Researcher: The target is UPF0346 protein SSU05_1322 from Streptococcus suis.

Target sequence: MRRSFYSWLMTQRNPKSNEPVAILADYAFDESDFPKQSDNFDEVSRFLEESASFAFSMSDFDAIWEDYLGH

Starting nanobody, numbered sequentially along the chain: QVQLVESGGGLVQAGGSLRLSCAASGRTEVVVVVGWFRQAPGKEREIVGAINWKDGRTYYADSVRGRVTISRDYAQNTVYLQMNSLKPEDTAVYYCAAAYYWTRRSVSNAEKYWYWGQGTQVTVSS

Predicted structure:
């Protein structure tokens, strides 16, 4: 079935990029409490809102999630 | 591209005050955190404090709490470190640094800061 968001996100790591997906991947890699088994948008979204502040917007996160769903 | 340039360092008498500036340029919209670090001779680099560009929230290391204030001028893309009641042990090279995200664990961790200034020397004489 669909792999978890974290599993997909780790394929997006790029230490030379400041694009939203690369920043999120860098954060998630070092965040031990990240919900690594989740494929649920609300669960991941709520975790991020409680755990970190990012420069990218909610619409950027929506775009990242859409990319995940398409793969 | 984010460039950071510190200024305002120098020689000051114990008990005195000094204001350091960190001017940011380039793609500053990706920056969430500006932090101030310092490194004394023979010691490791340590956090002094940090400010969240988005909400103005600040963090201060215990060693300087009550003696320093970090503030931001949005119009000038500049962060200030105001240091008061300076002591000889505050002598160090002071660096500003910028990071992409703010968490409890990341704010004091120099490895999470992506961009660094060249540093400015502060010397406190007794």

Modeller: All structures and binding outcomes here are predictions from modelled complexes, not measurements.

Researcher: In the binder's CDR2, K54 rests against target A55 and R57 hydrogen-bonds to target S53. How does K54S+R57E change binding?

Modeller: It erodes predicted binding, so the starting design stays the parent. The variant has no reliable pose. Lost contacts or a more negative charge facing an acidic target could be responsible.

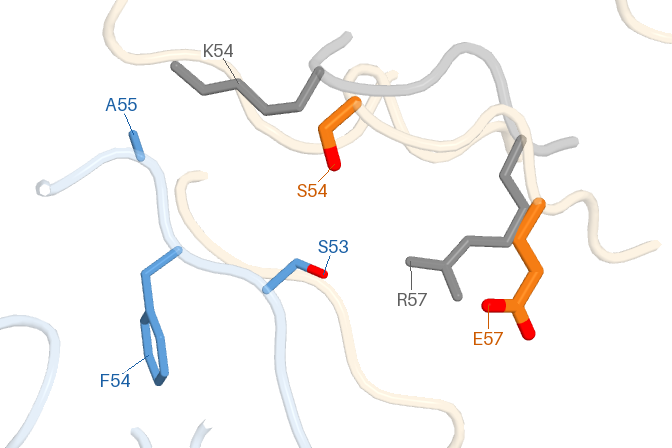
K54S+R57E near target S53, F54 and A55, with old side chains gray, new ones orange and target residues blue. Each close-up shows one of several predicted models, with close polar atoms joined by dashes; the text counts only contacts that most of the models share.

Researcher: Binder R57 bonds to target S53, Y101 hydrogen-bonds to target D26 and lies against Y27 and F54, R105 pairs with target E31, and Y115 grazes target N18. Weaker or stronger with R57K+Y101R+R105Y+Y115H?

Modeller: Weaker, by prediction, and the new contacts are uncertain. Removing both an aromatic contact and a salt bridge is a plausible cause.

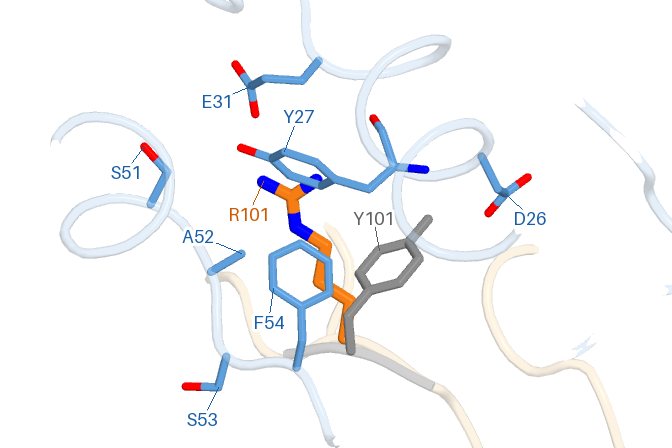
Y101R, laid onto the parent's pose, near target D26, Y27 and F54.

Researcher: Binder R27 and R57 hydrogen-bond to target N18 and S53 respectively, K54 meets target A55, and T103 sits against target Y27 and A52. Does R27N+K54R+R57Q+T103R raise, lower or preserve binding?

Modeller: It lowers computed binding, leaving no dependable placement. Arginine may be too bulky at binder position 103, though any of the substitutions could contribute.

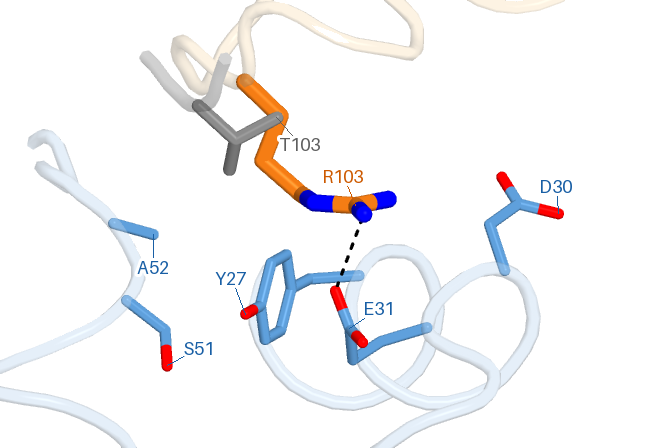
T103R near target Y27, E31 and A52.

Researcher: R27H+Y101Q+W102S+R105Q replaces the binder's partners for target N18, D26, Y27, F54 and E31, along with W102, whose backbone hydrogen-bonds to that of target S53. Does it bind better?

Modeller: No, it is predicted to bind worse, and its pose is unsettled. Glutamine supplies neither the ring of binder Y101 nor the charge of R105, which may explain the loss.

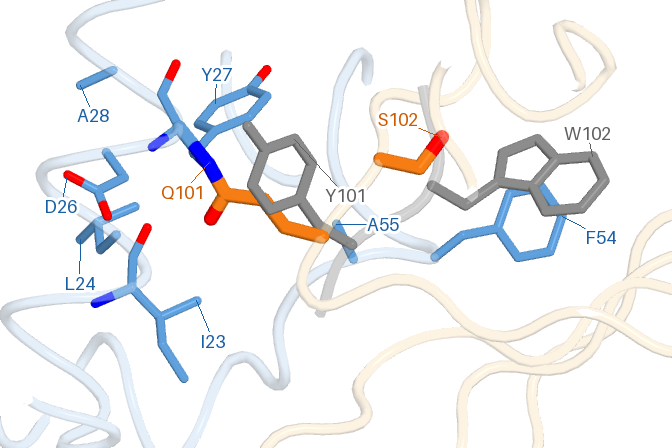
Y101Q+W102S near target D26, Y27 and F54.

Researcher: Binder Y101 contacts target D26, Y27 and F54, while K112 forms a salt bridge with target D30. Would Y101L+K112N disrupt binding?

Modeller: Yes, modelled binding suffers, with no trustworthy pose. Leucine lacks tyrosine's flat ring and hydroxyl, and asparagine is neutral, so the hold on this target helix probably loosens.

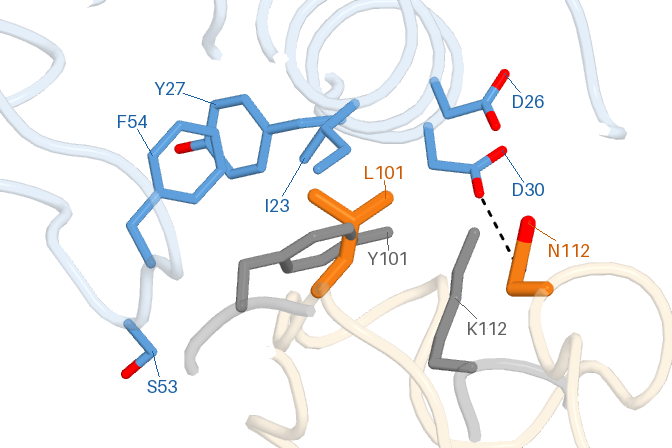
Y101L+K112N near target D26, Y27, D30 and F54.

Researcher: Binder N52 brushes target S53, W102 bonds to its backbone, Y101 engages target D26, Y27 and F54, and W114 leans on target P15. Does N52S+Y101F+W102M+W114Y improve affinity?

Modeller: No, predicted affinity drops, and the contacts cannot be assigned. Phenylalanine keeps the ring but cannot hydrogen-bond to target D26 through its side chain, one possible cause among several.

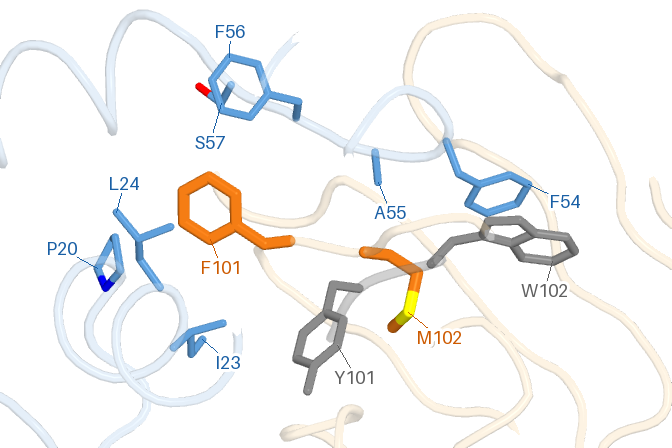
Y101F+W102M near target I23, F54 and A55.

Researcher: Binder K54 touches target A55, Y100 lies against target N18 and I23, W102 bonds to target S53, and W114 meets target P15. What does K54Y+Y100W+W102H+W114D do to binding?

Modeller: It erodes binding in the prediction, and no clear pose emerges. Reshaping several aromatic side chains together may spoil the fit of CDR3.

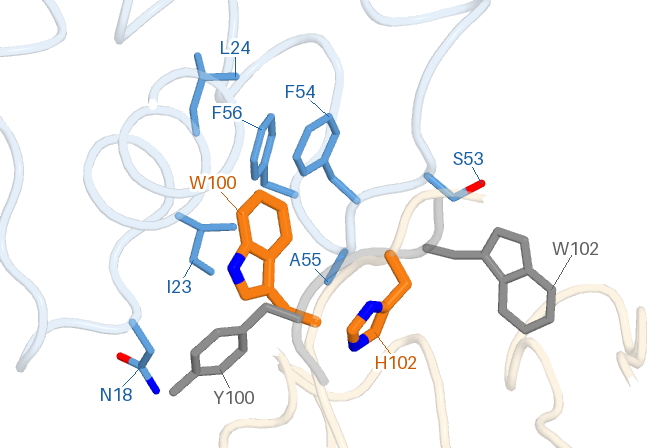
Y100W+W102H, laid onto the parent's pose, near target N18, I23 and S53.

Researcher: Binder R27 hydrogen-bonds to target N18. Weaker or stronger with R27Y alone?

Modeller: Neither: predicted binding is about the same, and the parent stays. The tyrosine finds no lasting contact, suggesting that the arginine's hydrogen bond contributes little.

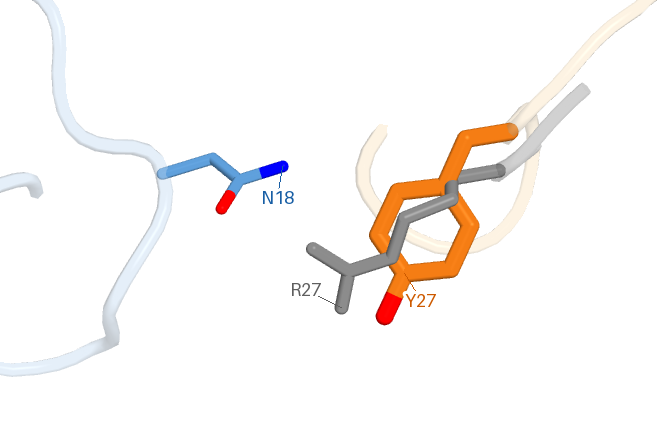
R27Y near target N18.

Researcher: Binder R57 bonds to target S53, Y100 and Y101 cover target N18, I23, D26, Y27 and F54, and Y115 skims target N18. Does R57Q+Y100F+Y101W+Y115H raise, lower or preserve binding?

Modeller: It lowers expected binding, with the placement uncertain. Aromatic character alone may not replace the tyrosines, although the other substitutions cloud that inference.

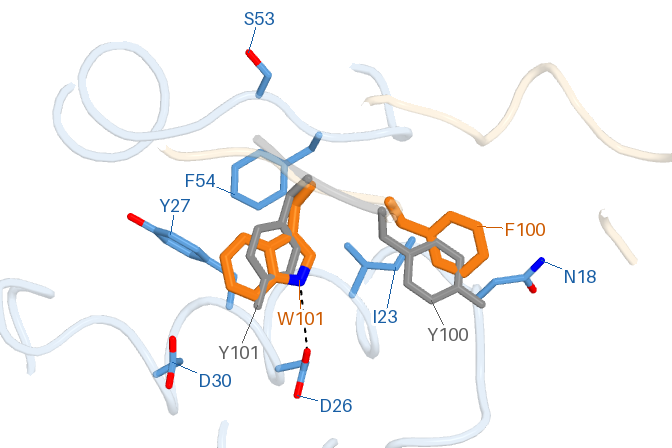
Y100F+Y101W near target N18, I23, D26 and Y27.

Researcher: Binder Y100 rests on target N18 and I23. Is binding better with Y100E?

Modeller: No, it is predicted to be worse, without a reliable pose. This substitution stands alone, so the position matters. Glutamate probably covers the nonpolar target I23 poorly and brings negative charge toward an acidic helix.

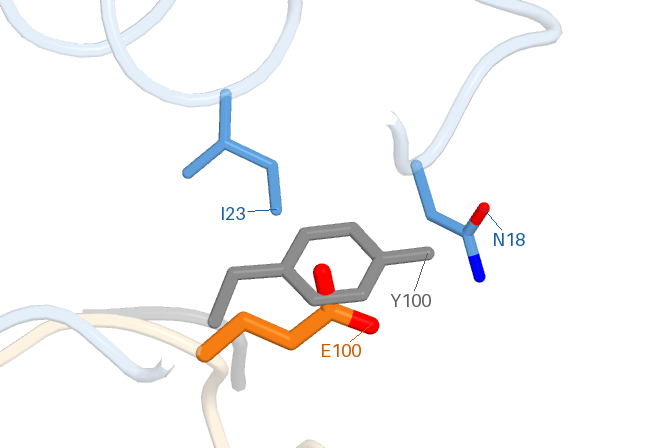
Y100E near target N18 and I23.

Researcher: Binder T103 sits against target Y27 and A52. Would T103S disrupt binding?

Modeller: No, it enhances predicted binding and becomes the parent. Serine keeps the contact with target Y27 but lets go of A52, while binder R105 gains a hydrogen bond to target S32. Dropping threonine's methyl group may let the loop settle more comfortably.

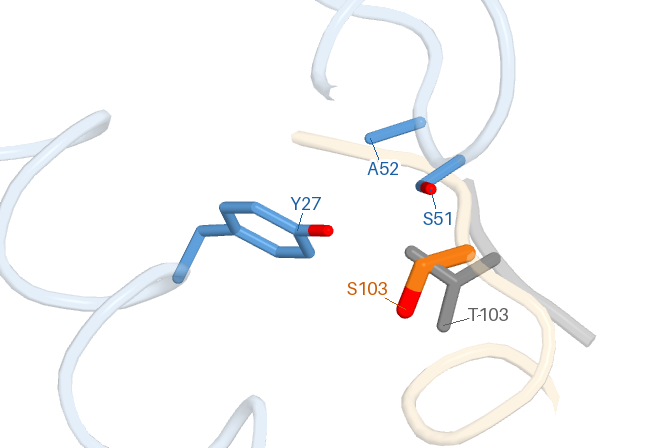
T103S near target Y27, S51 and A52.

Researcher: In CDR1, binder V30 grazes target A55, and V32 presses against target S53, F54 and A55. Does V30I+V32A improve affinity?

Modeller: Yes, computed affinity improves greatly, and both join T103S in the parent. Binder I30 lightly touches target N18 and A55, while A32 keeps target F54 and A55 but no longer leans on S53. Alanine may accommodate this target loop better, but the step does not separate the two substitutions.

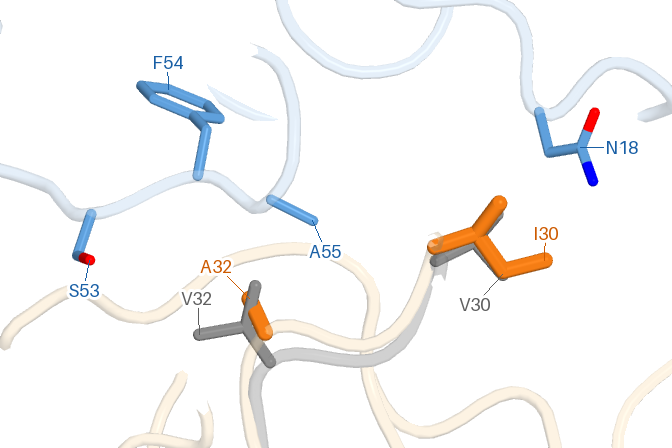
V30I+V32A near target N18, S53, F54 and A55.

Researcher: Binder R105 now lies against target E31, forms salt bridges with E31 and D33, and hydrogen-bonds to S32. Binder K112 pairs with target D26 and D30. How does R105N+K112N change binding?

Modeller: It erodes predicted binding severely, so the parent stays. The asparagines only brush target E31 and D30. Binder Y101 also loses its hold on target D26, although S103 gains contact with target A52. Short, neutral side chains likely cannot replace long, positive ones over this acidic patch.

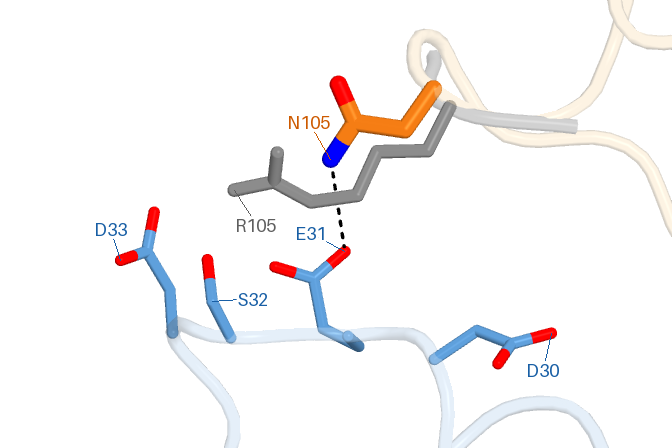
R105N near target D30, E31, S32 and D33.

Researcher: Binder V33 and S108 have no persistent target contact. Weaker or stronger with V33A+S108P?

Modeller: Weaker in the prediction, so neither is kept. The new residues also lack steady contacts. Elsewhere, binder R104 gains hydrogen bonds to the target backbone at E49 and S51, but Y101 loses packing with target D26, S103 with target Y27, and R105 its bond to target S32. The smaller alanine or rigid proline may reshape CDR3 indirectly.

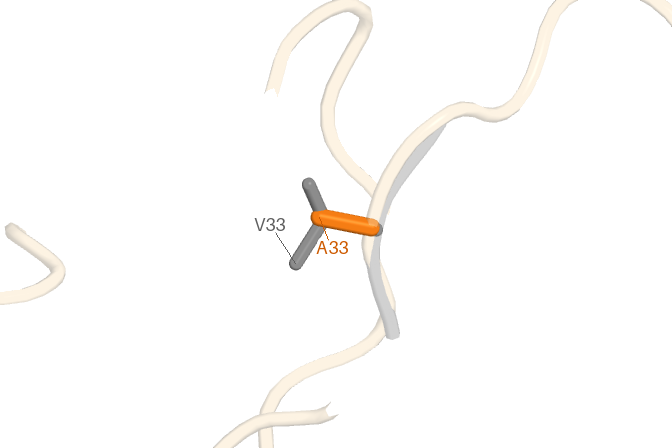
V33A, with no target residue close enough to be drawn.

Researcher: Binder W53, D55 and E111 make no stable target contact, and W114 now only skims target P15. Does W53T+D55N+E111S+W114Q raise, lower or preserve binding?

Modeller: It raises modelled binding, and all four enter the parent. Binder N55 grazes target S53, the others make no lasting contact, and Y101 loses packing with target D26. These contacts do not explain the gain. Removing negative charges might ease repulsion from the acidic target.

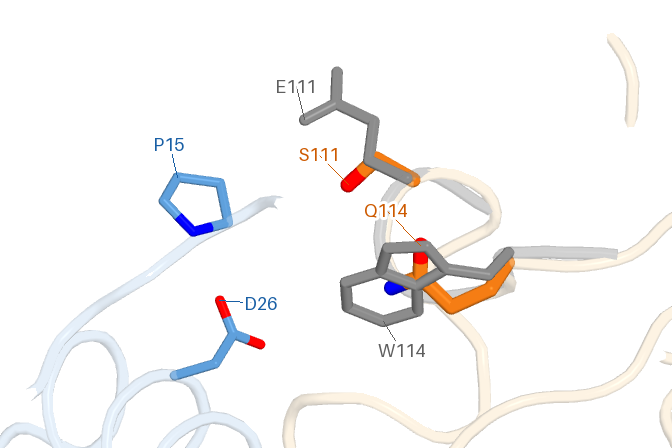
E111S+W114Q near target P15 and D26.

Researcher: Binder E29 and Y115 lightly touch target A55 and N18 respectively, N52 hydrogen-bonds to target S53, and R105 holds target E31, S32 and D33. Is binding better with E29T+N52L+R105K+Y115K?

Modeller: No, it is predicted to be far worse, and the parent stays. Binder T29, L52 and K105 merely brush target A55, S53 and S32 respectively, and K115 has no steady partner. Binder Y101 and W102 gain contacts, but Q1 and Y100 lose target N18, and A32 loses target A55. Lysine keeps the charge yet loses the salt bridges, so arginine's broad, hydrogen-bonding tip may matter, as may the amide of binder N52.

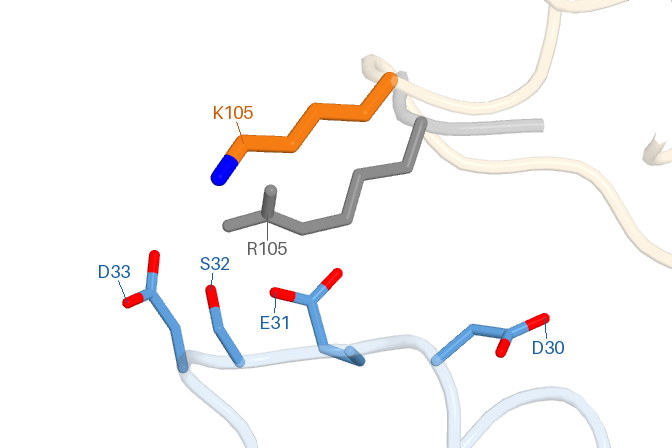
R105K near target D30, E31, S32 and D33.

Researcher: Binder V31 grazes target A55, and S103 rests on target Y27. Would V31W+S103N disrupt binding?

Modeller: Yes, predicted binding is badly disrupted, and neither is kept. Binder W31 still only grazes target A55, N103 keeps target Y27 and hydrogen-bonds to E31, and W102 gains packing with target S53. However, binder Q1 loses its bond to target N18, while A32 and R105 lose packing with target A55 and E31 respectively. Extra bulk at either position may displace neighbouring contacts.

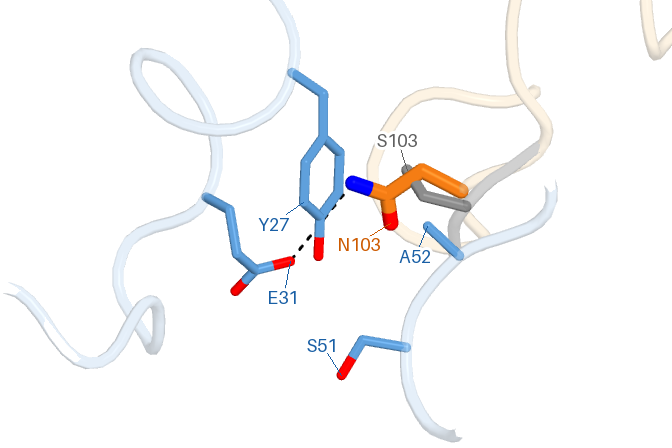
S103N near target Y27, E31, S51 and A52.

Researcher: Which design is best overall?

Modeller: The one carrying V30I+V32A+W53T+D55N+T103S+E111S+W114Q. It is predicted to bind far better than the start, with a confidently modelled interface.

Its sequence: QVQLVESGGGLVQAGGSLRLSCAASGRTEIVAVVGWFRQAPGKEREIVGAINTKNGRTYYADSVRGRVTISRDYAQNTVYLQMNSLKPEDTAVYYCAAAYYWSRRSVSNASKYQYWGQGTQVTVSS

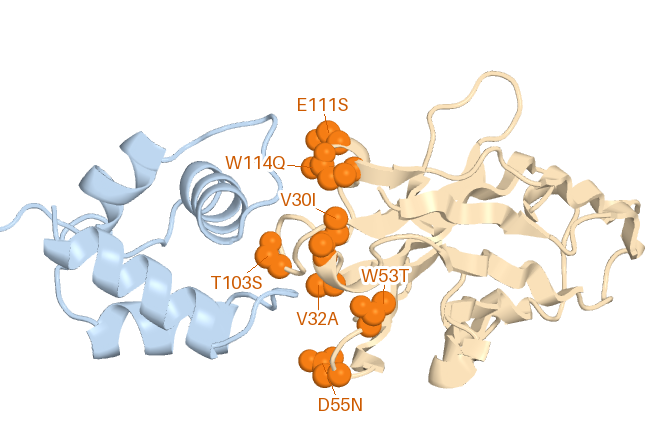
The whole final complex, with the target pale blue, the binder pale orange and side chains that differ from the start as orange spheres.

Researcher: What does this target want from a binder?

Modeller: The predictions favor a CDR3 that combines aromatic packing with positive charge. Binder Y100 covers target N18 and I23, and Y101 lies against target Y27 and F54 while hydrogen-bonding to D26. Binder R105 engages target E31, S32 and D33, and K112 pairs with target D26 and D30. Of these four binder positions, only 100 is changed alone, so the case for the others rests on contacts and combined substitutions.

Around them, the models favor small binder side chains: serine at 103 against target Y27, and alanine at 32 against target F54 and A55, together with isoleucine at 30 beside target N18. Hydrogen bonds from binder N52 and the W102 backbone hold target S53, and binder Q1 bonds to target N18.

The predictions argue against replacing the interface tyrosines, neutralizing binder R105 and K112 together, or assuming that lysine can stand in for arginine. More tentatively, they disfavor added bulk at binder positions 31 and 103, extra negative charge, and substitutions away from the interface that shift CDR3.